# Fitting a helical minibinder to a bacterial SH3 domain-containing protein

One tryptophan stands out in this binding site: it projects from a strand of the target and touches every helix of the starting binder. The target is an SH3 domain-containing protein from Alphaproteobacteria, and the binder is a three-helix miniprotein of 74 residues.

Target sequence: MRYRVIEGWTATYPTAIAVRRGDPVTLDGRRDDWEGHLWVWAQARDGCEGWIPDDCVADGQATRDFDAMELTCGAGAILEGIEQTHGWVLCRASDGRSGWVPSNTLVALSD

Starting binder sequence: PPSEAELAAQEHLEILARAVERMERHGPSPAALFGIHRADEYYERNGVSEEQRRQFERLFERVREYRERRRQQQ

Modelled complex:
Amino acid sequence: MRYRVIEGWTATYPTAIAVRRGDPVTLDGRRDDWEGHLWVWAQARDGCEGWIPDDCVADGQATRDFDAMELTCGAGAILEGIEQTHGWVLCRASDGRSGWVPSNTLVALSD
Amino acid sequence: PPSEAELAAQEHLEILARAVERMERHGPSPAALFGIHRADEYYERNGVSEEQRRQFERLFERVREYRERRRQQQ
Repeated sequence: MRYRVIEGWTATYPTAIAVRRGDPVTLDGRRDDWEGHLWVWAQARDGCEGWIPDDCVADGQATRDFDAMELTCGAGAILEGIEQTHGWVLCRASDGRSGWVPSNTLVALSD
Repeated sequence: PPSEAELAAQEHLEILARAVERMERHGPSPAALFGIHRADEYYERNGVSEEQRRQFERLFERVREYRERRRQQQ
């Protein structure tokens, strides 16, 4: 699914937790139920910490890629949508950057 | 003059305030969830001022209010 950005977005934070499938992940037991999803507090190998979905970790390893970073993008940009949750779309820009963008700043394209 | 801990907490408060405002307007994101839940570390672990403690508590109250409104809409 492709999207056009109708309102530009600037990432809220300069950094965010990111993991790749197979990365070691340590949990400290903190859990949160947010909007019907269960989140766990995780430490990645590089010492980055943050909430990840509970199904992103099993047996001390990431089960898939997950990156909490938002994508800074300008109005008029064309993005490839990868995943949608909680009113946000995980997008990839043509320059290879990826990150979360609010759904309400996007319009879906039909070709 | 503010301590190093108070300066760090002020920077975190500013980031958290933006994250809460954006959550209220656009819904939760993984990044917003991250920012919202780190605030308790500064409140409990560092020598924050009484004013900063009150600001953290008010931001947490806004998160709780947002969660309640969302639950009622679903």

That tryptophan is target Trp34, part of a surface rich in aromatic and acidic side chains. Nothing here was measured; all structures and outcomes come from a structure prediction model. Each variant is made from, and compared with, the best design so far, called the baseline.

## Around target Trp34

The first edit changes binder arginine 67 to aspartate. This helix 3 arginine forms a salt bridge with target Asp32 and lies against Trp34. Predicted binding after the edit is weaker, and the baseline stays. The model cannot place the variant reliably, but a likely cause is that a short, negative side chain now faces the acid that arginine paired with.

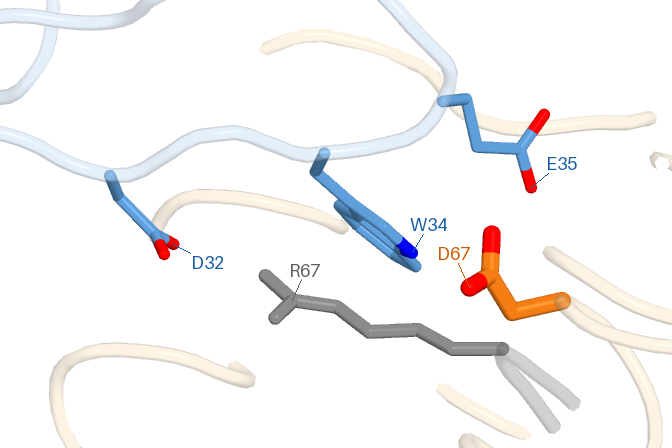
Binder arginine 67 to aspartate near target Asp32, Trp34 and Glu35, with the old side chain gray, the new one orange and target residues blue. Throughout, dashed lines are the polar contacts of just the one model drawn; the text follows the consensus of the predictions, so the two can differ.

Next comes isoleucine 36 to valine, in binder helix 2, where the isoleucine only grazes target Tyr13 and Trp34. Set side by side, variant and baseline are predicted to bind about the same, so isoleucine stays. Valine has no lasting contact with the target, and nearby contacts shift a little. The missing methyl group apparently contributes little.

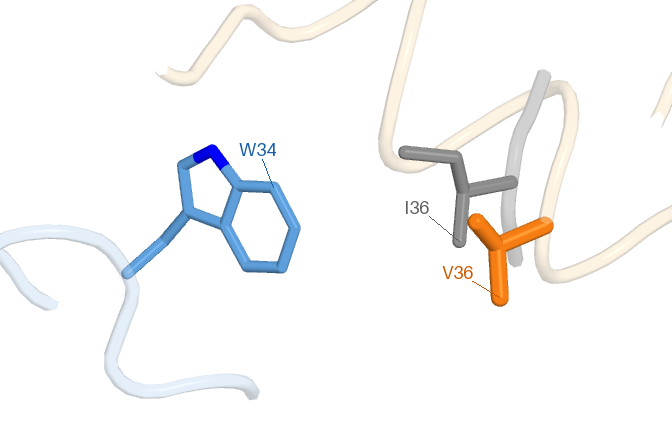
Binder isoleucine 36 to valine, beside target Trp34.

One turn back, leucine 33 to glutamate replaces a binder side chain nestled among target Trp34, Trp39 and Trp51. The binder bearing this edit is expected to engage the target less tightly than the baseline does, and it is set aside. No dependable pose emerges. Burying a carboxylate among these rings probably strips away its water without supplying a positive partner.

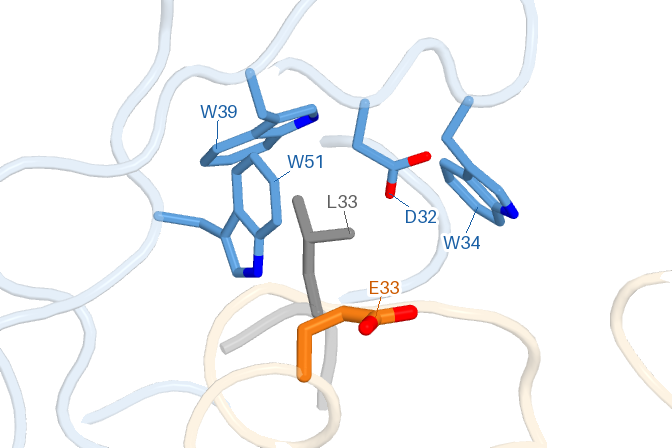
Binder leucine 33 to glutamate, among target Asp32, Trp34, Trp39 and Trp51.

## The target's Thr12 loop and the neighboring strands

In binder helix 1, arginine 18 to isoleucine alters a residue that just brushes target Thr12. Per the model, binding moves upward, and this variant becomes the baseline. Isoleucine touches Thr12 just as lightly, while the distant binder Tyr66 gains a hydrogen bond to target Glu35. The local contacts do not explain the gain.

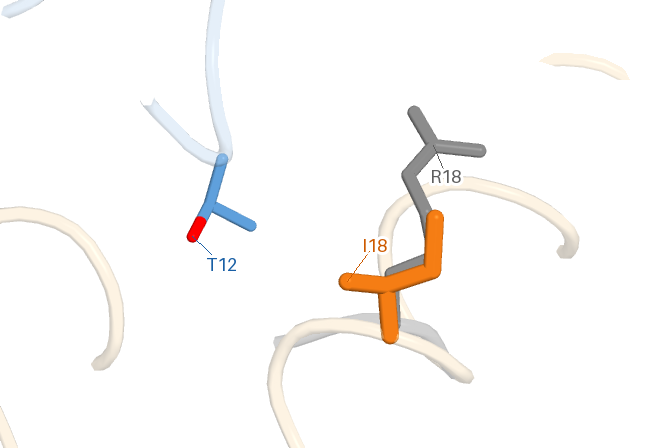
Binder arginine 18 to isoleucine, beside target Thr12.

The next variant combines arginine 22 to lysine, phenylalanine 34 to serine and glutamate 41 to aspartate. Binder Arg22 rests on target Trp9, hydrogen-bonds to Thr12 and the Thr10 backbone, and pairs with Glu70. Binder Phe34 covers target Trp41, Glu49 and Gly50, while binder Glu41 has no regular partner. Predicted binding after these edits is much stronger, and all three enter the baseline.

Lys22 keeps the Trp9, Thr10 and Thr12 contacts but gives up Glu70. Ser34 still touches target Trp41 and hydrogen-bonds to the Trp51 backbone, and Asp41 forms a salt bridge with target Arg30. Binder Ala31 and Arg38 also gain hydrogen bonds to the backbones of target Ala68 and Glu49, respectively. Helix 2 may now sit more snugly, although no single edit can take the credit.

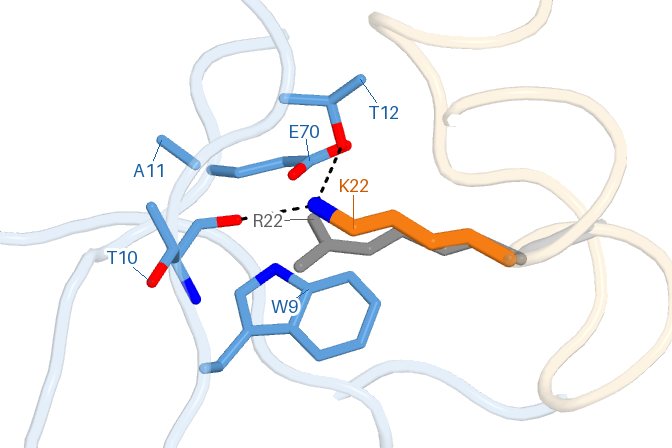
Binder arginine 22 to lysine, with target Trp9, Thr10, Thr12 and Glu70.

Binder lysine 22 to tyrosine then replaces the side chain lying along target Trp9, Thr10 and Thr12. Against the baseline, this variant is predicted to bind far more weakly, so lysine stays. Its placement is uncertain. A rigid, neutral ring presumably cannot imitate a flexible chain that delivers a charged hydrogen-bond donor to the loop.

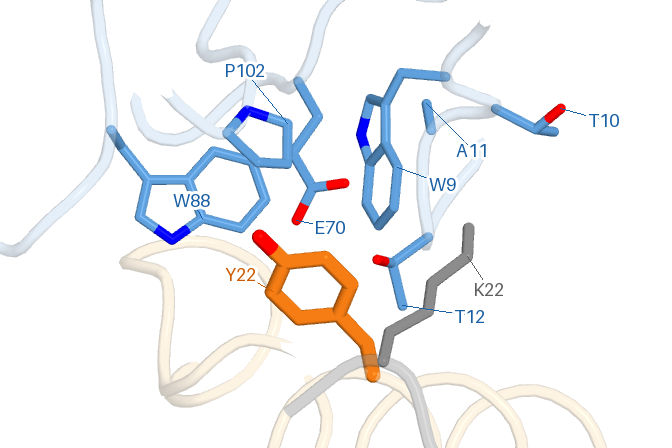
Binder lysine 22 to tyrosine, near target Trp9, Thr12, Glu70 and Trp88.

Another variant joins isoleucine 15 to methionine, tyrosine 66 to arginine and arginine 67 to alanine. Binder Ile15 touches target Tyr13. Binder Tyr66 and Arg67 both lean on target Trp34, the former bonding to Glu35 and the latter to Asp32 and the Asp33 backbone. The binder bearing these edits is modelled to engage far less tightly than the baseline, and is dropped. With no reliable pose, one can only suspect lost support around Trp34; the methionine may also matter.

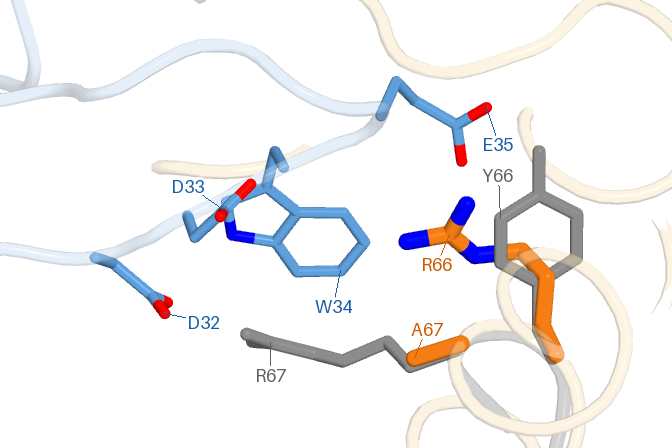
Binder arginine 67 to alanine and tyrosine 66 to arginine, laid onto the earlier pose beside target Asp32, Asp33, Trp34 and Glu35.

Lysine 22 to arginine, leucine 33 to alanine and serine 34 to arginine come together next. The old binder residues contact, respectively, the target's Thr12 loop, its tryptophan cluster, and Trp41 with the Trp51 backbone. Computed binding moves sharply downward, leaving the baseline in place. The model settles on no clear arrangement. Alanine could leave the cluster underfilled and Arg34 could crowd helix 2, but these effects are not separated.

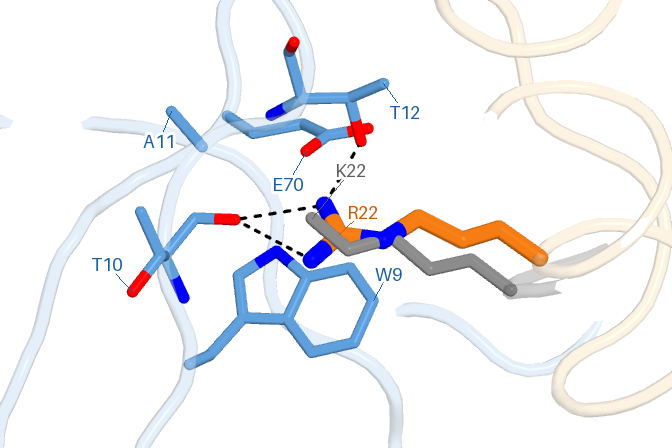
Binder lysine 22 to arginine, with target Trp9, Thr10, Thr12 and Glu70.

## Helix 2 and the turn leading into it

Binder arginine 38 to tyrosine changes a residue that hydrogen-bonds to the backbone of target Glu49. Predicted binding after this edit is much weaker, and arginine stays. Tyrosine merely skims target Trp41, and the backbone bond is gone. Arginine's reach, and perhaps its positive charge near an acidic residue, seem to suit this spot better than a ring.

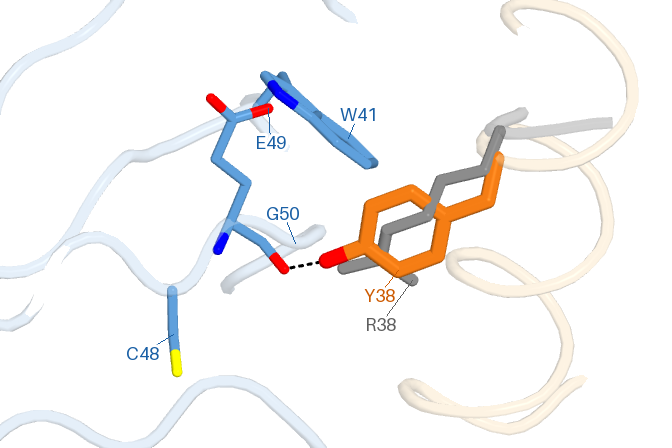
Binder arginine 38 to tyrosine, near target Trp41, Glu49 and Gly50.

The following variant carries lysine 22 to arginine, proline 28 to alanine and leucine 33 to isoleucine. Binder Lys22 holds the Thr12 loop. Pro28, in the binder's turn, touches target Trp34 and bonds through its backbone to Trp88, while Leu33 fills the tryptophan cluster and bonds through its backbone to target Trp51. Compared with the baseline, the variant is predicted to bind far more weakly and is not kept.

Arg22 regains the salt bridge with target Glu70, and Ala28 and Ile33 retain the packing partners of the old residues, but their backbone hydrogen bonds disappear. Losing proline's rigidity or adding isoleucine's branch near the main chain may disturb the backbone. Similar side chains need not preserve the same geometry.

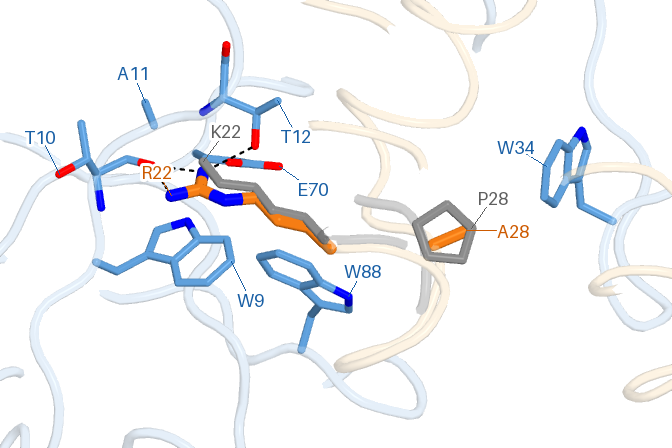
Binder lysine 22 to arginine and proline 28 to alanine, with target Trp9, Thr12, Trp34, Glu70 and Trp88.

Helix 1 next receives isoleucine 18 to threonine, alanine 19 to glycine and histidine 26 to tyrosine. Binder Ile18 grazes target Thr12, and Ala19 meets Tyr13. Binder His26 fits against target Trp9, Pro102 and Asn104, hydrogen-bonding to the last. This binder is expected to engage much less tightly than the baseline, which stands.

Thr18 now rests on Thr12, Gly19 hardly reaches the target, and Tyr26 trades the Asn104 hydrogen bond for one to target Glu7. Binder Ala31 loses its backbone bond to target Ala68. Glycine may loosen the helix, or the larger ring may displace the turn.

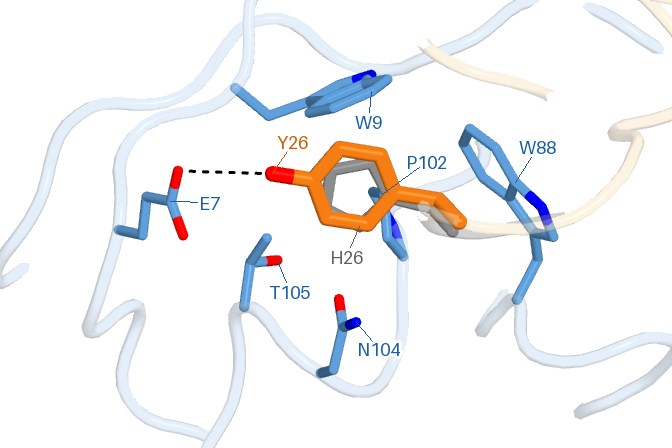
Binder histidine 26 to tyrosine, among target Glu7, Trp9, Pro102 and Asn104.

Binder arginine 38 to glycine returns to the side chain that reaches the target's Glu49 backbone. Per the model, binding moves steeply downward, and the edit is discarded. Glycine scarcely contacts target Trp41, and binder His37 leaves target Arg30 and Trp41 for Asp32. Since tyrosine and glycine both fare poorly, the simplest inference is that arginine's own interaction matters.

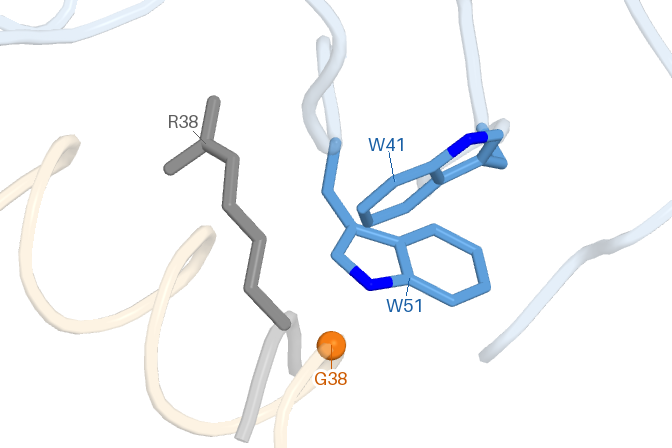
Binder arginine 38 to glycine near target Trp41 and Trp51, with the old binder laid onto the new pose.

Proline 28 to alanine now accompanies alanine 31 to serine and serine 34 to arginine. In the baseline, binder Pro28 contacts target Trp34 and Trp88, Ala31 bonds backbone to backbone with target Ala68, and Ser34 meets target Trp41 and Trp51. Modelled binding after these edits is much weaker, so none is carried forward.

Ala28 keeps its Trp88 bond this time, so proline is not strictly required for it. Ser31 bonds to target Glu70, and Arg34 reaches target Tyr13 and the Thr15 backbone. Meanwhile, binder Ile15 and Ala19 lose Tyr13, and binder Gly27 loses its bond to Trp88. The new contacts appear to come at the expense of established ones.

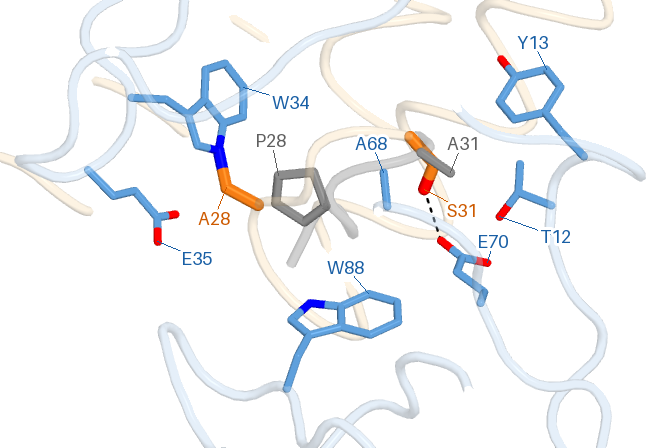
Binder proline 28 to alanine and alanine 31 to serine, with target Tyr13, Trp34, Ala68, Glu70 and Trp88.

Binder serine 34 to arginine is then made alone, at the residue that touches target Trp41 and bonds to the Trp51 backbone. Versus the baseline, the variant is predicted to bind more weakly, and serine stays. Arginine again turns toward target Tyr13 and Thr15, and the same Ile15, Ala19 and Gly27 contacts vanish. This edit is therefore enough to cause those losses, while the previous variant's larger drop suggests an added cost from its other edits.

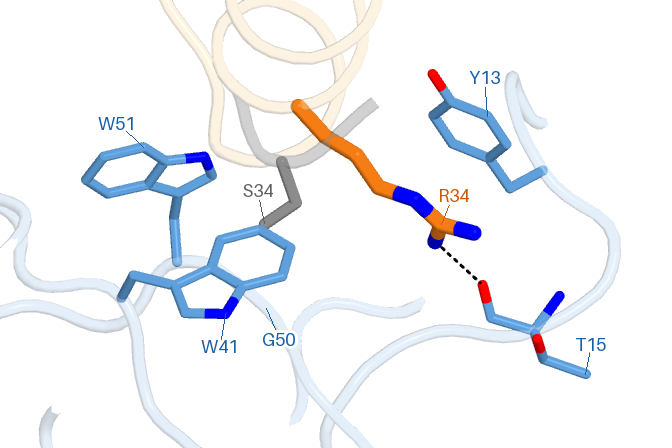
Binder serine 34 to arginine, among target Tyr13, Thr15, Trp41 and Trp51.

Binder histidine 26 to aspartate replaces the ring seated against target Trp9, Pro102 and Asn104. The binder bearing it is predicted to engage far less tightly than the baseline, and is set aside. No trustworthy pose is available. Aspartate probably offers too little packing surface, and it brings negative charge toward an already acidic target.

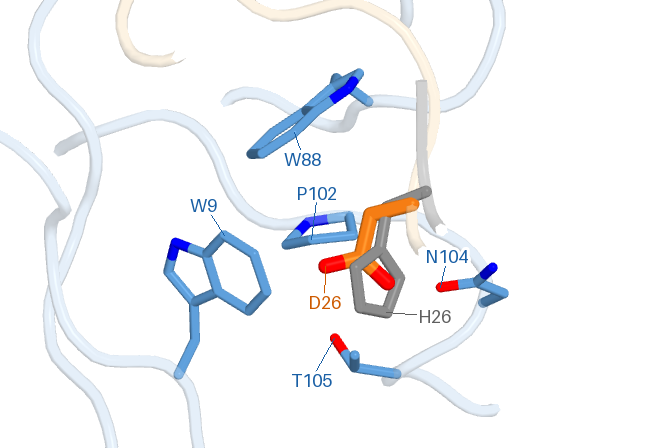
Binder histidine 26 to aspartate, laid onto the earlier pose beside target Trp9, Trp88, Pro102 and Asn104.

Early in binder helix 2, alanine 31 to arginine alters the residue whose backbone pairs with that of target Ala68. Computed binding moves far downward, so alanine remains. The model cannot position this variant with confidence. Backbone pairing demands a close approach, which likely leaves too little room for arginine, even with target Glu70 nearby.

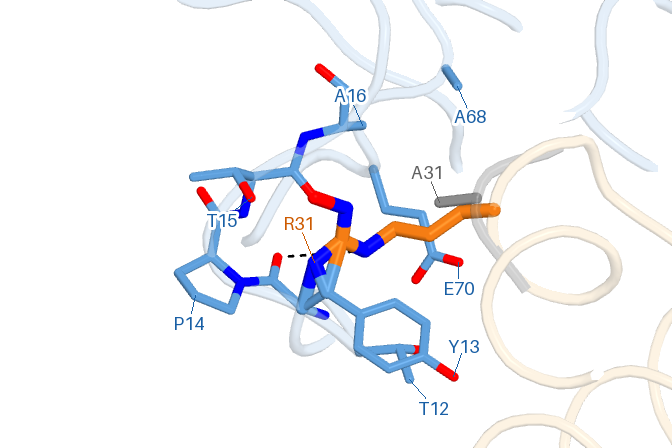
Binder alanine 31 to arginine, near target Tyr13, Ala68 and Glu70.

Binder histidine 37 to phenylalanine changes a ring that lies against target Arg30, Trp41 and Trp51 and hydrogen-bonds to Arg30. Predicted binding after the edit is much weaker, and histidine is retained. Phenylalanine contacts target Trp34 instead, and binder Pro30 loses target Trp39 and Phe66 while gaining Trp88. Without histidine's ring nitrogens to make that bond, the binder seems to settle differently.

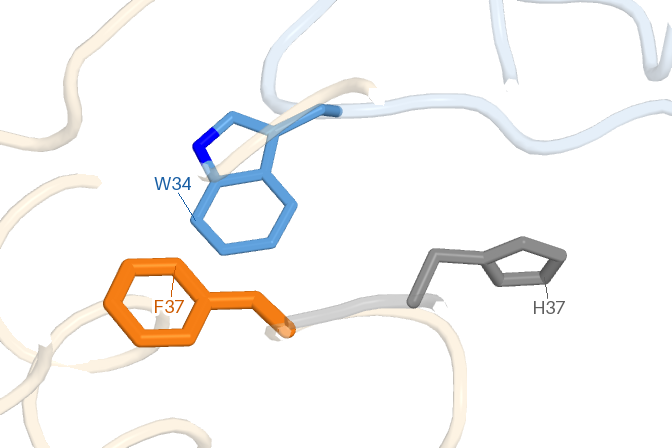
Binder histidine 37 to phenylalanine beside target Trp34, with the old binder laid onto the new pose.

## The edge of the interface on helix 1

Binder glutamate 21 to alanine changes a residue with no persistent target contact. Against the baseline, this variant is predicted to bind more tightly, and the edit is kept. Alanine has no regular partner either, and binder His37 stops packing against target Arg30, so contacts do not account for the gain. Alanine's preference for helices, or one less negative charge near an acidic target, may contribute.

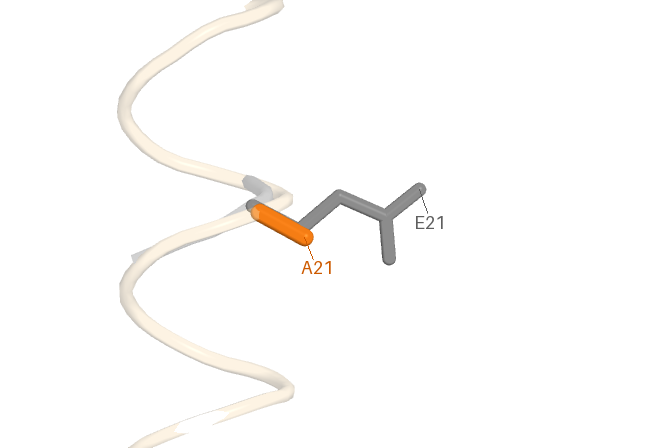
Binder glutamate 21 to alanine, with no target residue close enough to be drawn.

## The whole interface

This last variant is the best overall, with predicted binding far stronger than at the start. It carries arginine 18 to isoleucine, glutamate 21 to alanine, arginine 22 to lysine, phenylalanine 34 to serine and glutamate 41 to aspartate.

Final binder sequence: PPSEAELAAQEHLEILAIAVAKMERHGPSPAALSGIHRADDYYERNGVSEEQRRQFERLFERVREYRERRRQQQ

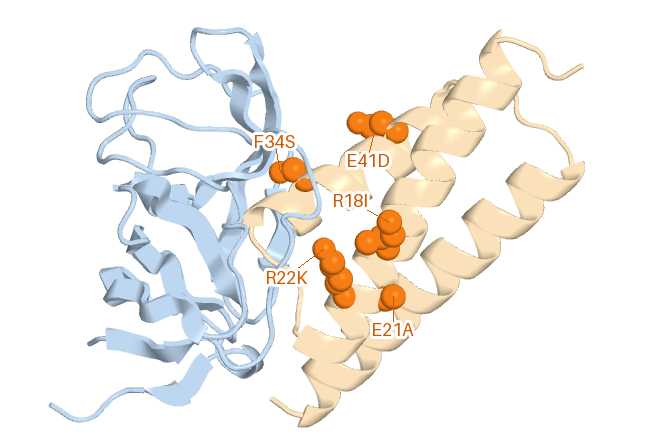
The final complex, with the target pale blue, the binder pale orange and side chains that differ from the start as orange spheres.

The predictions favor a binder whose turn and helix 2 lie close enough to make backbone hydrogen bonds with target Trp88, Ala68 and Trp51. Binder Pro28, Pro30 and Leu33 supply nonpolar packing against the aromatic surface, although Pro30 is never edited. Small residues suit binder positions 31 and 34, followed by His37 and Asp41 facing target Arg30, and Arg38 reaching the target's Glu49 backbone.

On the flanks, the favored design has a flexible, positive donor at binder position 22, histidine at 26, and Tyr66 and Arg67 against target Trp34 and its acidic neighbors. Peripheral positions deserve attention too, since isoleucine at 18 and alanine at 21 each improve predicted binding without new contacts of their own.

The predictions disfavor acids at binder positions 26, 33 and 67, arginine at 31 or 34, tyrosine at 22 or 38, and phenylalanine at 37. Although this target is rich in tryptophans, none of the variants that trades a hydrogen-bonding side chain for tyrosine or phenylalanine improves predicted binding.